Scientist: What is the target?

Colleague: A putative bacterial pterin-4-alpha-carbinolamine dehydratase, possibly just one domain of it.

Scientist: And the site?

Colleague: A mostly helical surface that mixes polar and hydrophobic side chains. Nothing here comes from an assay: the structures and all effects on binding are a model's predictions.

Scientist: The target sequence is: MPETLNPQQFNDLDNWDVDEKGQKISRSFKFKDFKEAWAFMSKCADYAEKMDHHPEWSNVYNKVEVTLTTHDAGGLTQKDLHLAQAMNSFSG

The starting binder, a 116-residue nanobody, is: QVQLVESGGGLVQPGGRLRLSCAASGFTLSKYLVQWYRQSPGTERELVAAIFPGPDDTDYGDSVKGRFTISRDNAKTTVYLEMNSLKPEDTATYYCSAIRGFSQYWGRGTQVTVSS

Here is the predicted structure of the unmutated complex.
Amino acid sequence: MPETLNPQQFNDLDNWDVDEKGQKISRSFKFKDFKEAWAFMSKCADYAEKMDHHPEWSNVYNKVEVTLTTHDAGGLTQKDLHLAQAMNSFSG
Amino acid sequence: QVQLVESGGGLVQPGGRLRLSCAASGFTLSKYLVQWYRQSPGTERELVAAIFPGPDDTDYGDSVKGRFTISRDNAKTTVYLEMNSLKPEDTATYYCSAIRGFSQYWGRGTQVTVSS
């Protein structure tokens, strides 16, 4: 079983919201246009595939909504933290 | 002039070790996600390791976890990849990348060959 992380381990993670139960984190990203949103999503998708951890997400024009959780663990793991950190780096 | 330059590759026997360097020229890496990738002819490029800006958190591909360590120097101009217990499967061209938003830099690569 992957080890779950406490919500406090996400305190230094910029711009992500931890849900009430400490089981999911989420963030909304907004870009200049669709091309920027797609470029961001493409970088995220590459990281996600190569590190074998994938987001729940949606895109409408220049907005990307992201939720991260580790279903097998029933909560947040280090994989969620790392993917969120990568997404922050890809967004600027 | 802004660039990334990899060094430290070479020929090594199985079980050996190497240290790769990724040096930034004309900028610092303090706010960049730095990643090491590798690629052999006829294969897809593989993400080997990442070091995140700020608290030095790191992530690794499954094939190298426990054997490779990514780190950066105190001046934030160089990122290292320490490669231990090298196997023939680790033979590849190794590239570093630095990314922050839509700014991305790549090195030209350094060859690592693990052969008896």
């Amino acid at each position: 079983m992957p080890e779950t992380l406490n919500p406090q381990q996400f305190n230094d993670l910029d711009n992500w919201d931890v849900d009430e139960k400490g089981q999911k984190i989420s963030r909304s990203f907004k870009f200049k246009d669709f091309k920027e949103a797609w470029a961001f999503m493409s970088k995220c998708a590459d990281y996600a595939e190569k590190m074998d951890h994938h987001p729940e997400w949606s895109n409408v024009y220049n907005k990307v909504e992201v939720t991260l959780t580790t279903h097998d663990a029933g909560g947040l793991t280090q994989k969620d933290l790392h993917l969120a950190q990568a997404m922050n780096s890809f967004s600027g | 002039q802004v660039q990334l330059v990899e060094s430290g590759g070479g020929l090594v026997q199985p079980g050996g070790r190497l240290r790769l360097s990724c040096a930034a020229s004309g900028f610092t890496l303090s706010k960049y996600l730095v990643q090491w990738y590798r690629q052999s002819p006829g294969t897809e490029r593989e993400l080997v390791a990442a070091i995140f800006p700020g608290p030095d958190d790191t992530d690794y591909g499954d094939s190298v976890k426990g054997r490779f360590t990514i780190s950066r120097d105190n001046a934030k101009t160089t990122v290292y990849l320490e490669m231990n217990s090298l196997k023939p499967e680790d033979t590849a061209t190794y590239y570093c990348s630095a990314i922050r938003g839509f700014s991305q830099y790549w090195g030209r690569g350094t060859q690592v060959t693990v052969s008896s």

Numbering runs sequentially along each chain, with no antibody scheme. What does the swap G101L do in the binder's CDR3?

Colleague: It gives a large predicted loss. The backbone of G101 hydrogen-bonds to the backbone of target S89, and with leucine there is no reliable docked structure. Such a close approach may leave room only for glycine.

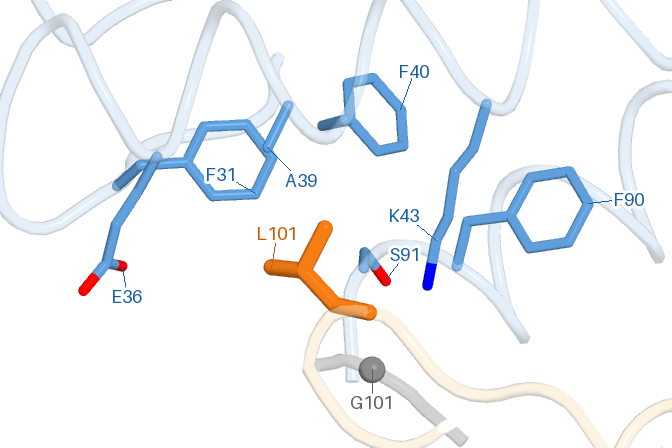
G101L near target K43, F90 and S91, with the old side chain gray, the new one orange and target residues blue. Throughout, dashed lines are the polar contacts of just the one model drawn; the discussion ignores those that don't recur across predictions.

Scientist: What about F52S, in CDR2?

Colleague: Predicted affinity decreases sharply. The phenylalanine lies against target H82, Q85 and A86, while the serine mutant cannot be placed with confidence. A small polar side chain probably leaves that patch uncovered.

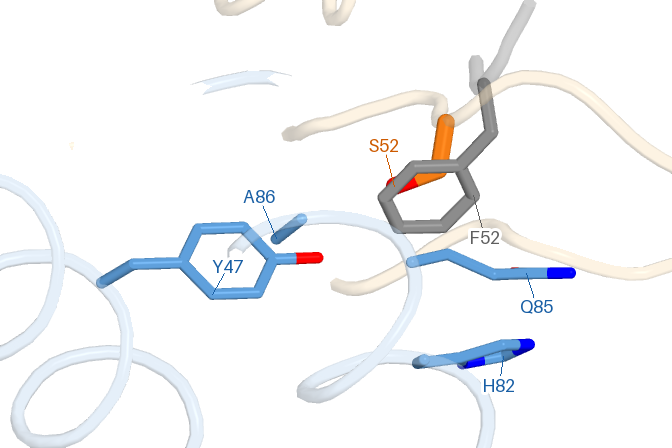
F52S with target Y47, H82, Q85 and A86.

Scientist: And D57K, in the same loop?

Colleague: That is expected to hurt badly. D57 hydrogen-bonds to target H82, and the mutant has no dependable binding mode. Lysine is longer, oppositely charged and unable to accept that bond, any of which could matter.

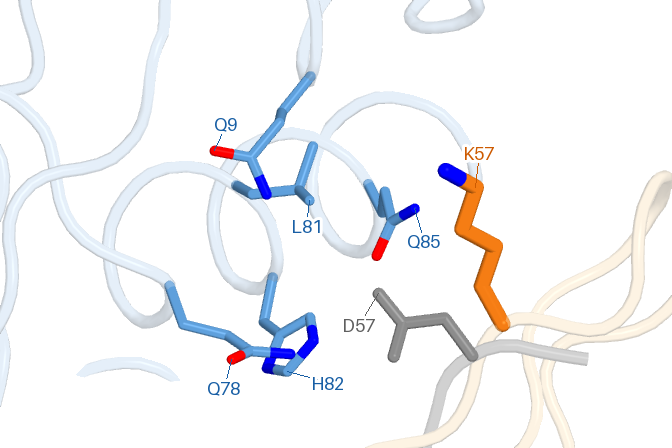
D57K among target Q78, H82 and Q85.

Scientist: How does P53D fare, also in CDR2?

Colleague: It underperforms by a wide margin in silico, with no trustworthy complex. P53 only grazes target S89, so its contacts explain little. Proline restricts the backbone and may hold the loop in shape.

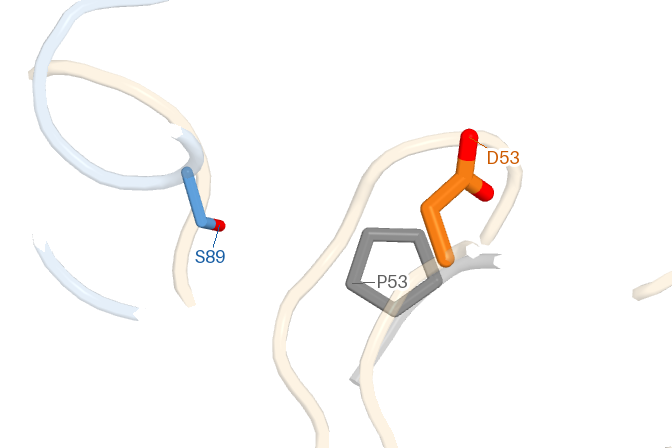
P53D beside target S89.

Scientist: What happens with L33W, in CDR1?

Colleague: A heavy predicted loss. Leucine rests on target S89 and F90, whereas the tryptophan mutant finds no convincing fit. Its broad, rigid rings are probably too bulky for the space.

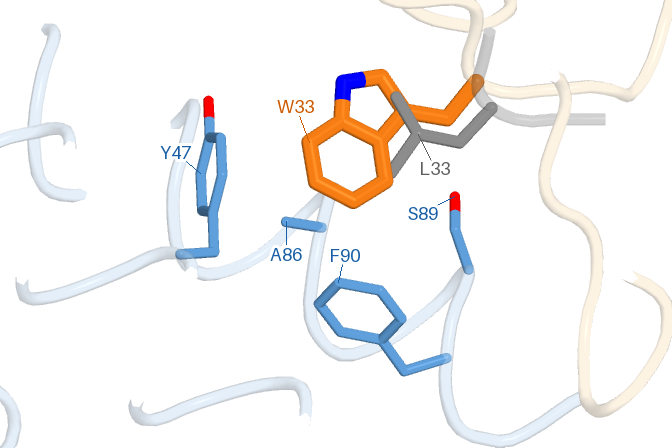
L33W with target Y47, A86, S89 and F90.

Scientist: And L33M?

Colleague: Predicted affinity increases. Methionine keeps the contacts with target S89 and F90 and also reaches A86, although binder I99 loses touch with target K43. A slim, flexible hydrophobic chain seems to fit better than branched leucine or bulky tryptophan. This mutant becomes the baseline.

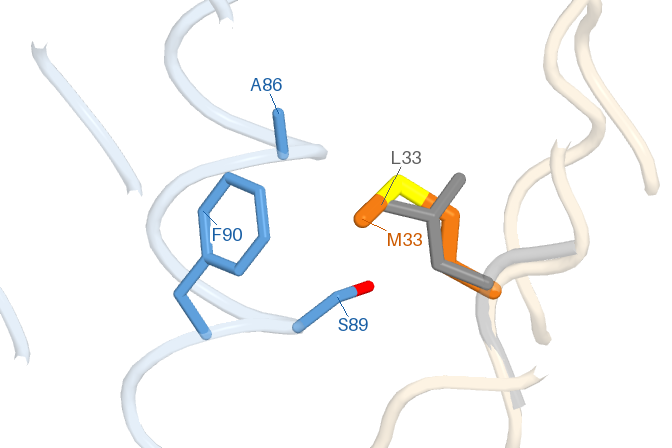
L33M with target A86, S89 and F90.

Scientist: On that baseline, what does P53Y do?

Colleague: It is expected to hurt greatly, and the placement becomes uncertain. Again, the light touch on target S89 is little to go on. That both aspartate and tyrosine fare poorly suggests the loop depends on proline's own geometry.

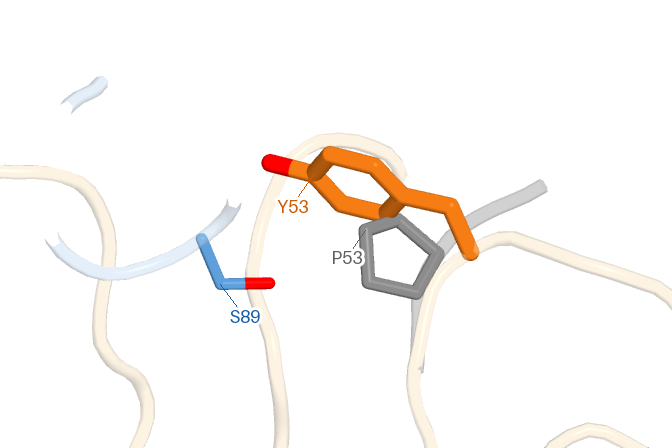
P53Y next to target S89.

Scientist: What about T58P, further along CDR2?

Colleague: It outperforms the baseline in silico and is carried forward. The backbone hydrogen bond from position 58 to target H82 survives. Binder D57 adds a hydrogen bond to target Q78 and a backbone one to H82, and binder A50 now meets target Y47. Proline may steady the backbone so that its neighbors sit better.

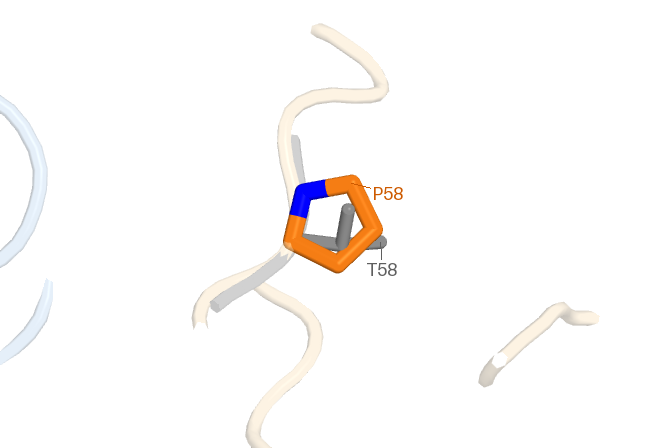
T58P, with no target residue close enough to be drawn.

Scientist: And P58I?

Colleague: Predicted affinity decreases steeply. Proline's contact is the backbone bond to target H82, and with isoleucine no credible complex emerges. Isoleucine could in principle make that bond too, so a change in local conformation is a likelier cause than a lost side-chain contact.

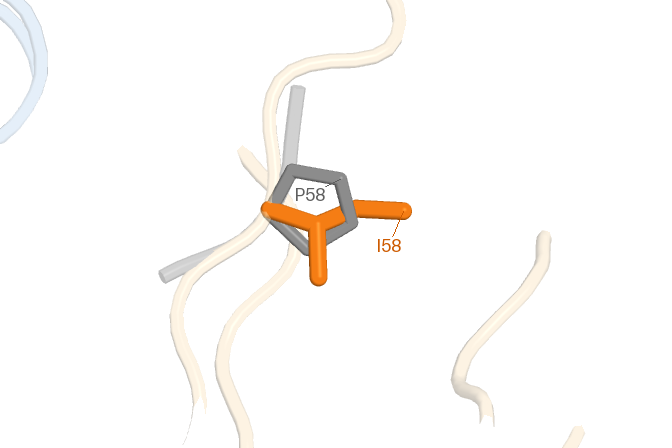
P58I, with no target residue near enough to show.

Scientist: In CDR3, what does F102Y do?

Colleague: Predicted affinity is essentially unchanged, so the baseline stays. Phenylalanine touches target F31 and E36, while tyrosine touches only E36. The added hydroxyl brings no evident benefit, and the F31 contact appears dispensable.

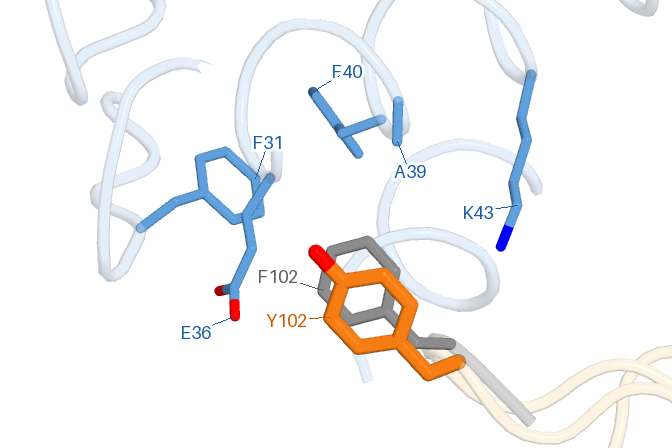
F102Y near target F31, E36 and K43.

Scientist: What about F52T and G101A together?

Colleague: The pair is a large predicted loss, with no reliable docking. In the baseline, F52 covers target Y47, H82, Q85 and A86, and G101 bonds to the backbone of S89. Threonine offers less surface and alanine adds a methyl group at a close approach. Either could be responsible, and this mutant cannot separate them.

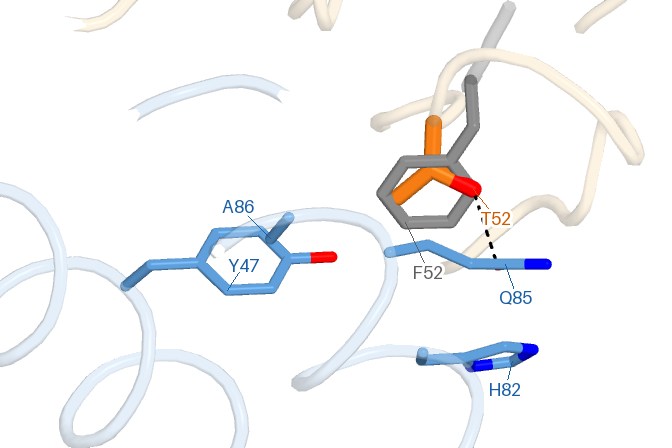
F52T with target Y47, H82, Q85 and A86.

Scientist: How does D59I do, in CDR2?

Colleague: It underperforms severely in silico. D59 hydrogen-bonds to target Y47 and H82 and lies against M51 and H82. Isoleucine's side chain can make neither bond, which plausibly explains why the mutant has no well-defined position on the target.

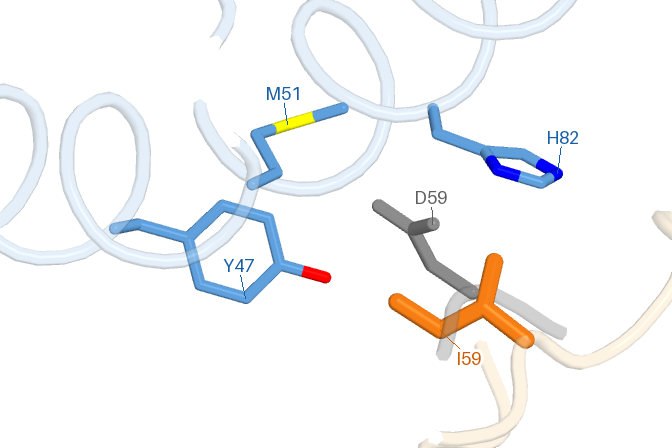
D59I with target Y47, M51 and H82.

Scientist: And I99L, in CDR3?

Colleague: That is expected to hurt. Isoleucine contacts target F90, and leucine contacts both F90 and S89, but binder F102 loses target F31. Since F102Y gives up that same contact without a penalty, the contacts don't settle the cause. The different branching may shift the loop.

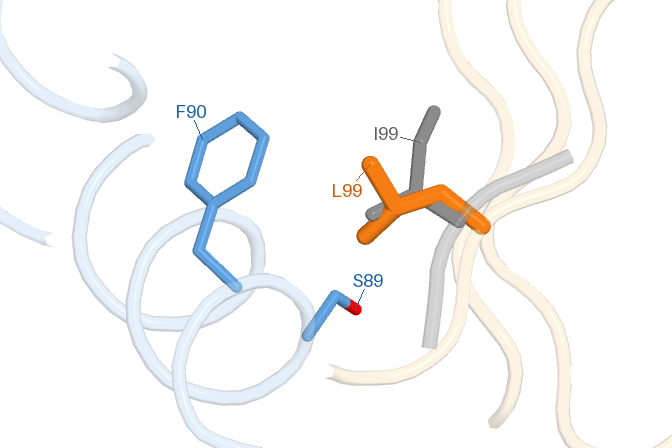
I99L against target S89 and F90.

Scientist: What happens with D59Y plus F102G?

Colleague: Predicted affinity decreases drastically, and the complex cannot be modelled with confidence. Tyrosine replaces the compact carboxylate that bonds to target Y47 and H82, while glycine removes the ring lying on F31 and E36. D59I makes position 59 a suspect, but neither swap is isolated here.

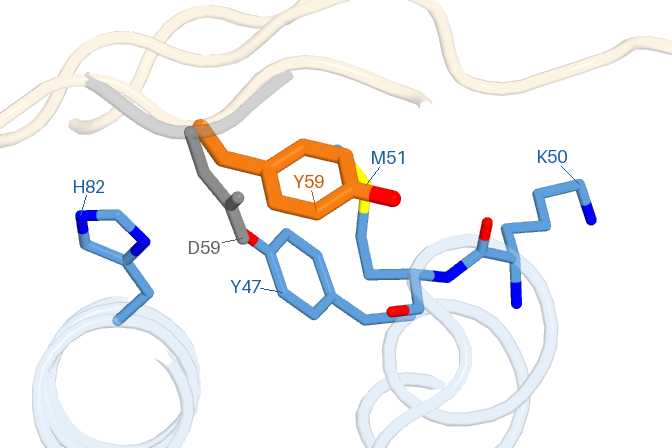
D59Y near target Y47, M51 and H82, with the variant laid onto the earlier design's pose.

Scientist: What about A50I, at the start of the binder's CDR2?

Colleague: A major predicted loss. Alanine touches target Y47, and isoleucine reaches both Y47 and M51, but binder P58 loses its backbone bond to target H82. The extra bulk may push the loop out of position, so an added hydrophobic contact need not be an improvement.

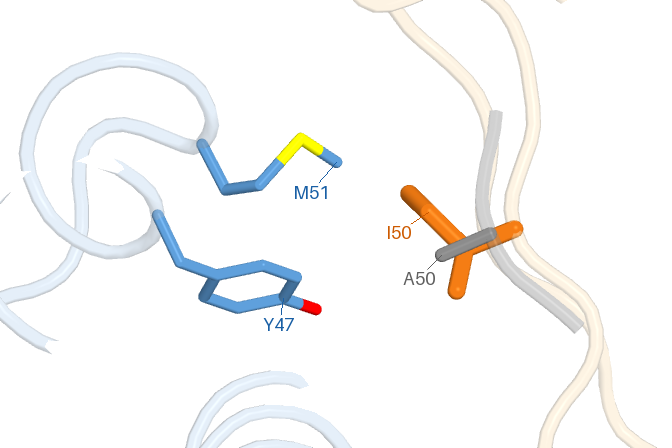
A50I with target Y47 and M51.

Scientist: And F52K with F102H?

Colleague: This mutant underperforms heavily in silico. Lysine keeps contact with target H82, Q85 and A86 but not Y47, and histidine hydrogen-bonds to target E36 while leaving F31. Binder M33 and D59 gain packing against target Y47. However, the framework contacts from binder Y37 to target K50 and from binder L47 to target M51 disappear, as does P58's bond to target H82. The whole interface seems to shift, and neither swap can be blamed alone.

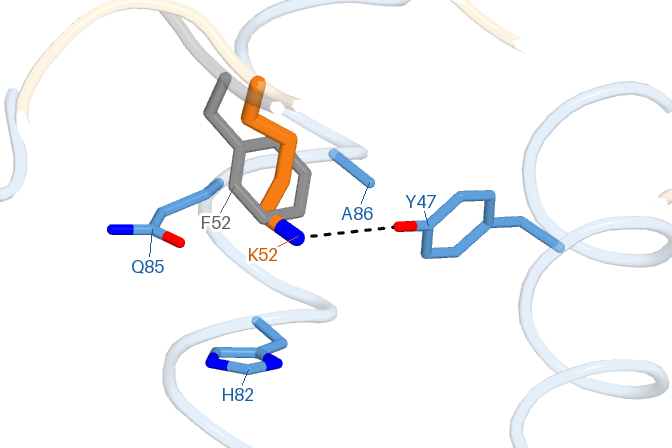
F52K with target Y47, H82, Q85 and A86.

Scientist: What do P55N, in CDR2, and F102N do together?

Colleague: They give a predicted gain and enter the baseline. P55 only brushes target D12 and Q85, whereas asparagine hydrogen-bonds to Q85. At 102, the ring's packing on target F31 and E36 gives way to faint contact with E36 and K43. Binder D57 also bonds to target Q85, giving up its bond to Q78 and its backbone bond to H82. The pairing around Q85 may be the benefit, but the credit belongs to both swaps jointly.

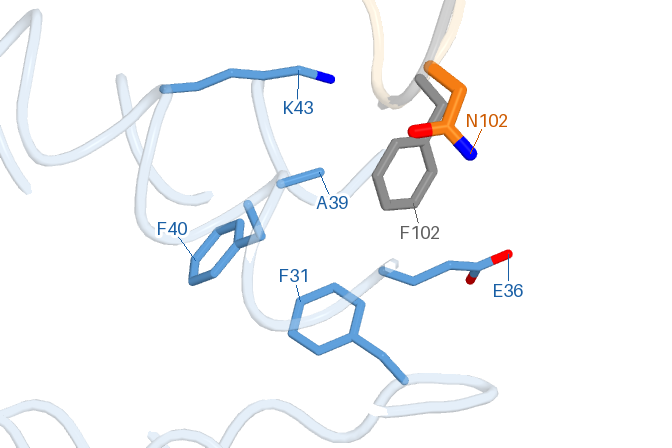
F102N near target F31, E36 and K43.

Scientist: And P58Y?

Colleague: Predicted affinity decreases, so proline stays. Tyrosine retains the backbone bond to target H82, leaving no obvious explanation in the contacts. With threonine, isoleucine and tyrosine all behind proline, backbone restraint is a reasonable guess at what this position contributes.

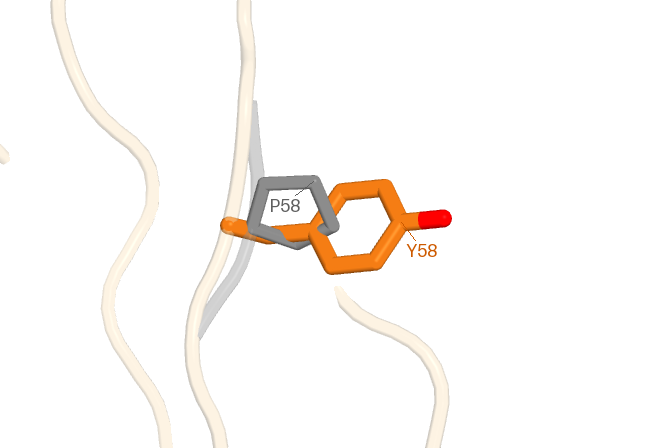
P58Y, with no target residue within drawing range.

Scientist: Which design is best overall?

Colleague: The one carrying L33M, P55N, T58P and F102N. It far outperforms the starting nanobody in silico, and its interface is predicted with confidence.

Its sequence is: QVQLVESGGGLVQPGGRLRLSCAASGFTLSKYMVQWYRQSPGTERELVAAIFPGNDDPDYGDSVKGRFTISRDNAKTTVYLEMNSLKPEDTATYYCSAIRGNSQYWGRGTQVTVSS

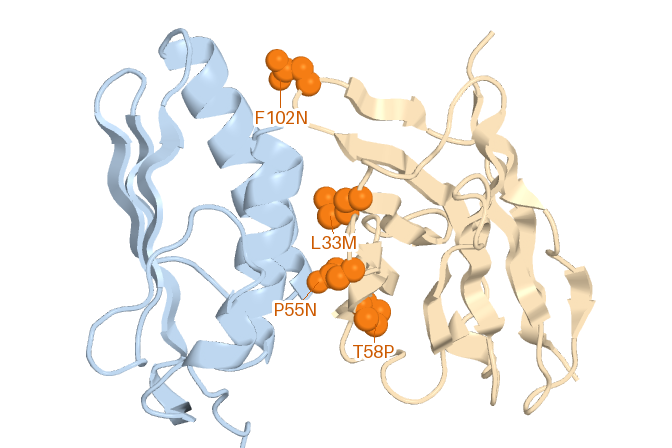
The whole final complex, with the target pale blue, the binder pale orange and the side chains that differ from the start as orange spheres.

Scientist: So what does this target want from a binder?

Colleague: The predictions favor compact hydrogen-bonding groups around target Y47, H82 and Q85. Binder D59 bridges Y47 and H82, D57 bridges H82 and Q85, N55 meets Q85, and the backbone of P58 bonds to H82. Beside them, an aromatic ring at binder 52 covers target Y47, H82, Q85 and A86.

Around target S89 and F90, they favor closely fitted hydrophobic side chains, with methionine at binder 33 and isoleucine at 99. Glycine at 101 lets the binder's backbone bond to target S89 and K43. Framework Y37 rests on target K50 and framework L47 on target Y47, K50 and M51, though neither is varied here. Prolines at binder 53 and 58 are preferred, probably for loop shape, while 102 does not seem to need a ring.

The predictions argue against extra bulk at binder 33, 50 or 101, a small polar residue at 52, a positive charge at 57, and a hydrophobic replacement for the aspartate at 59.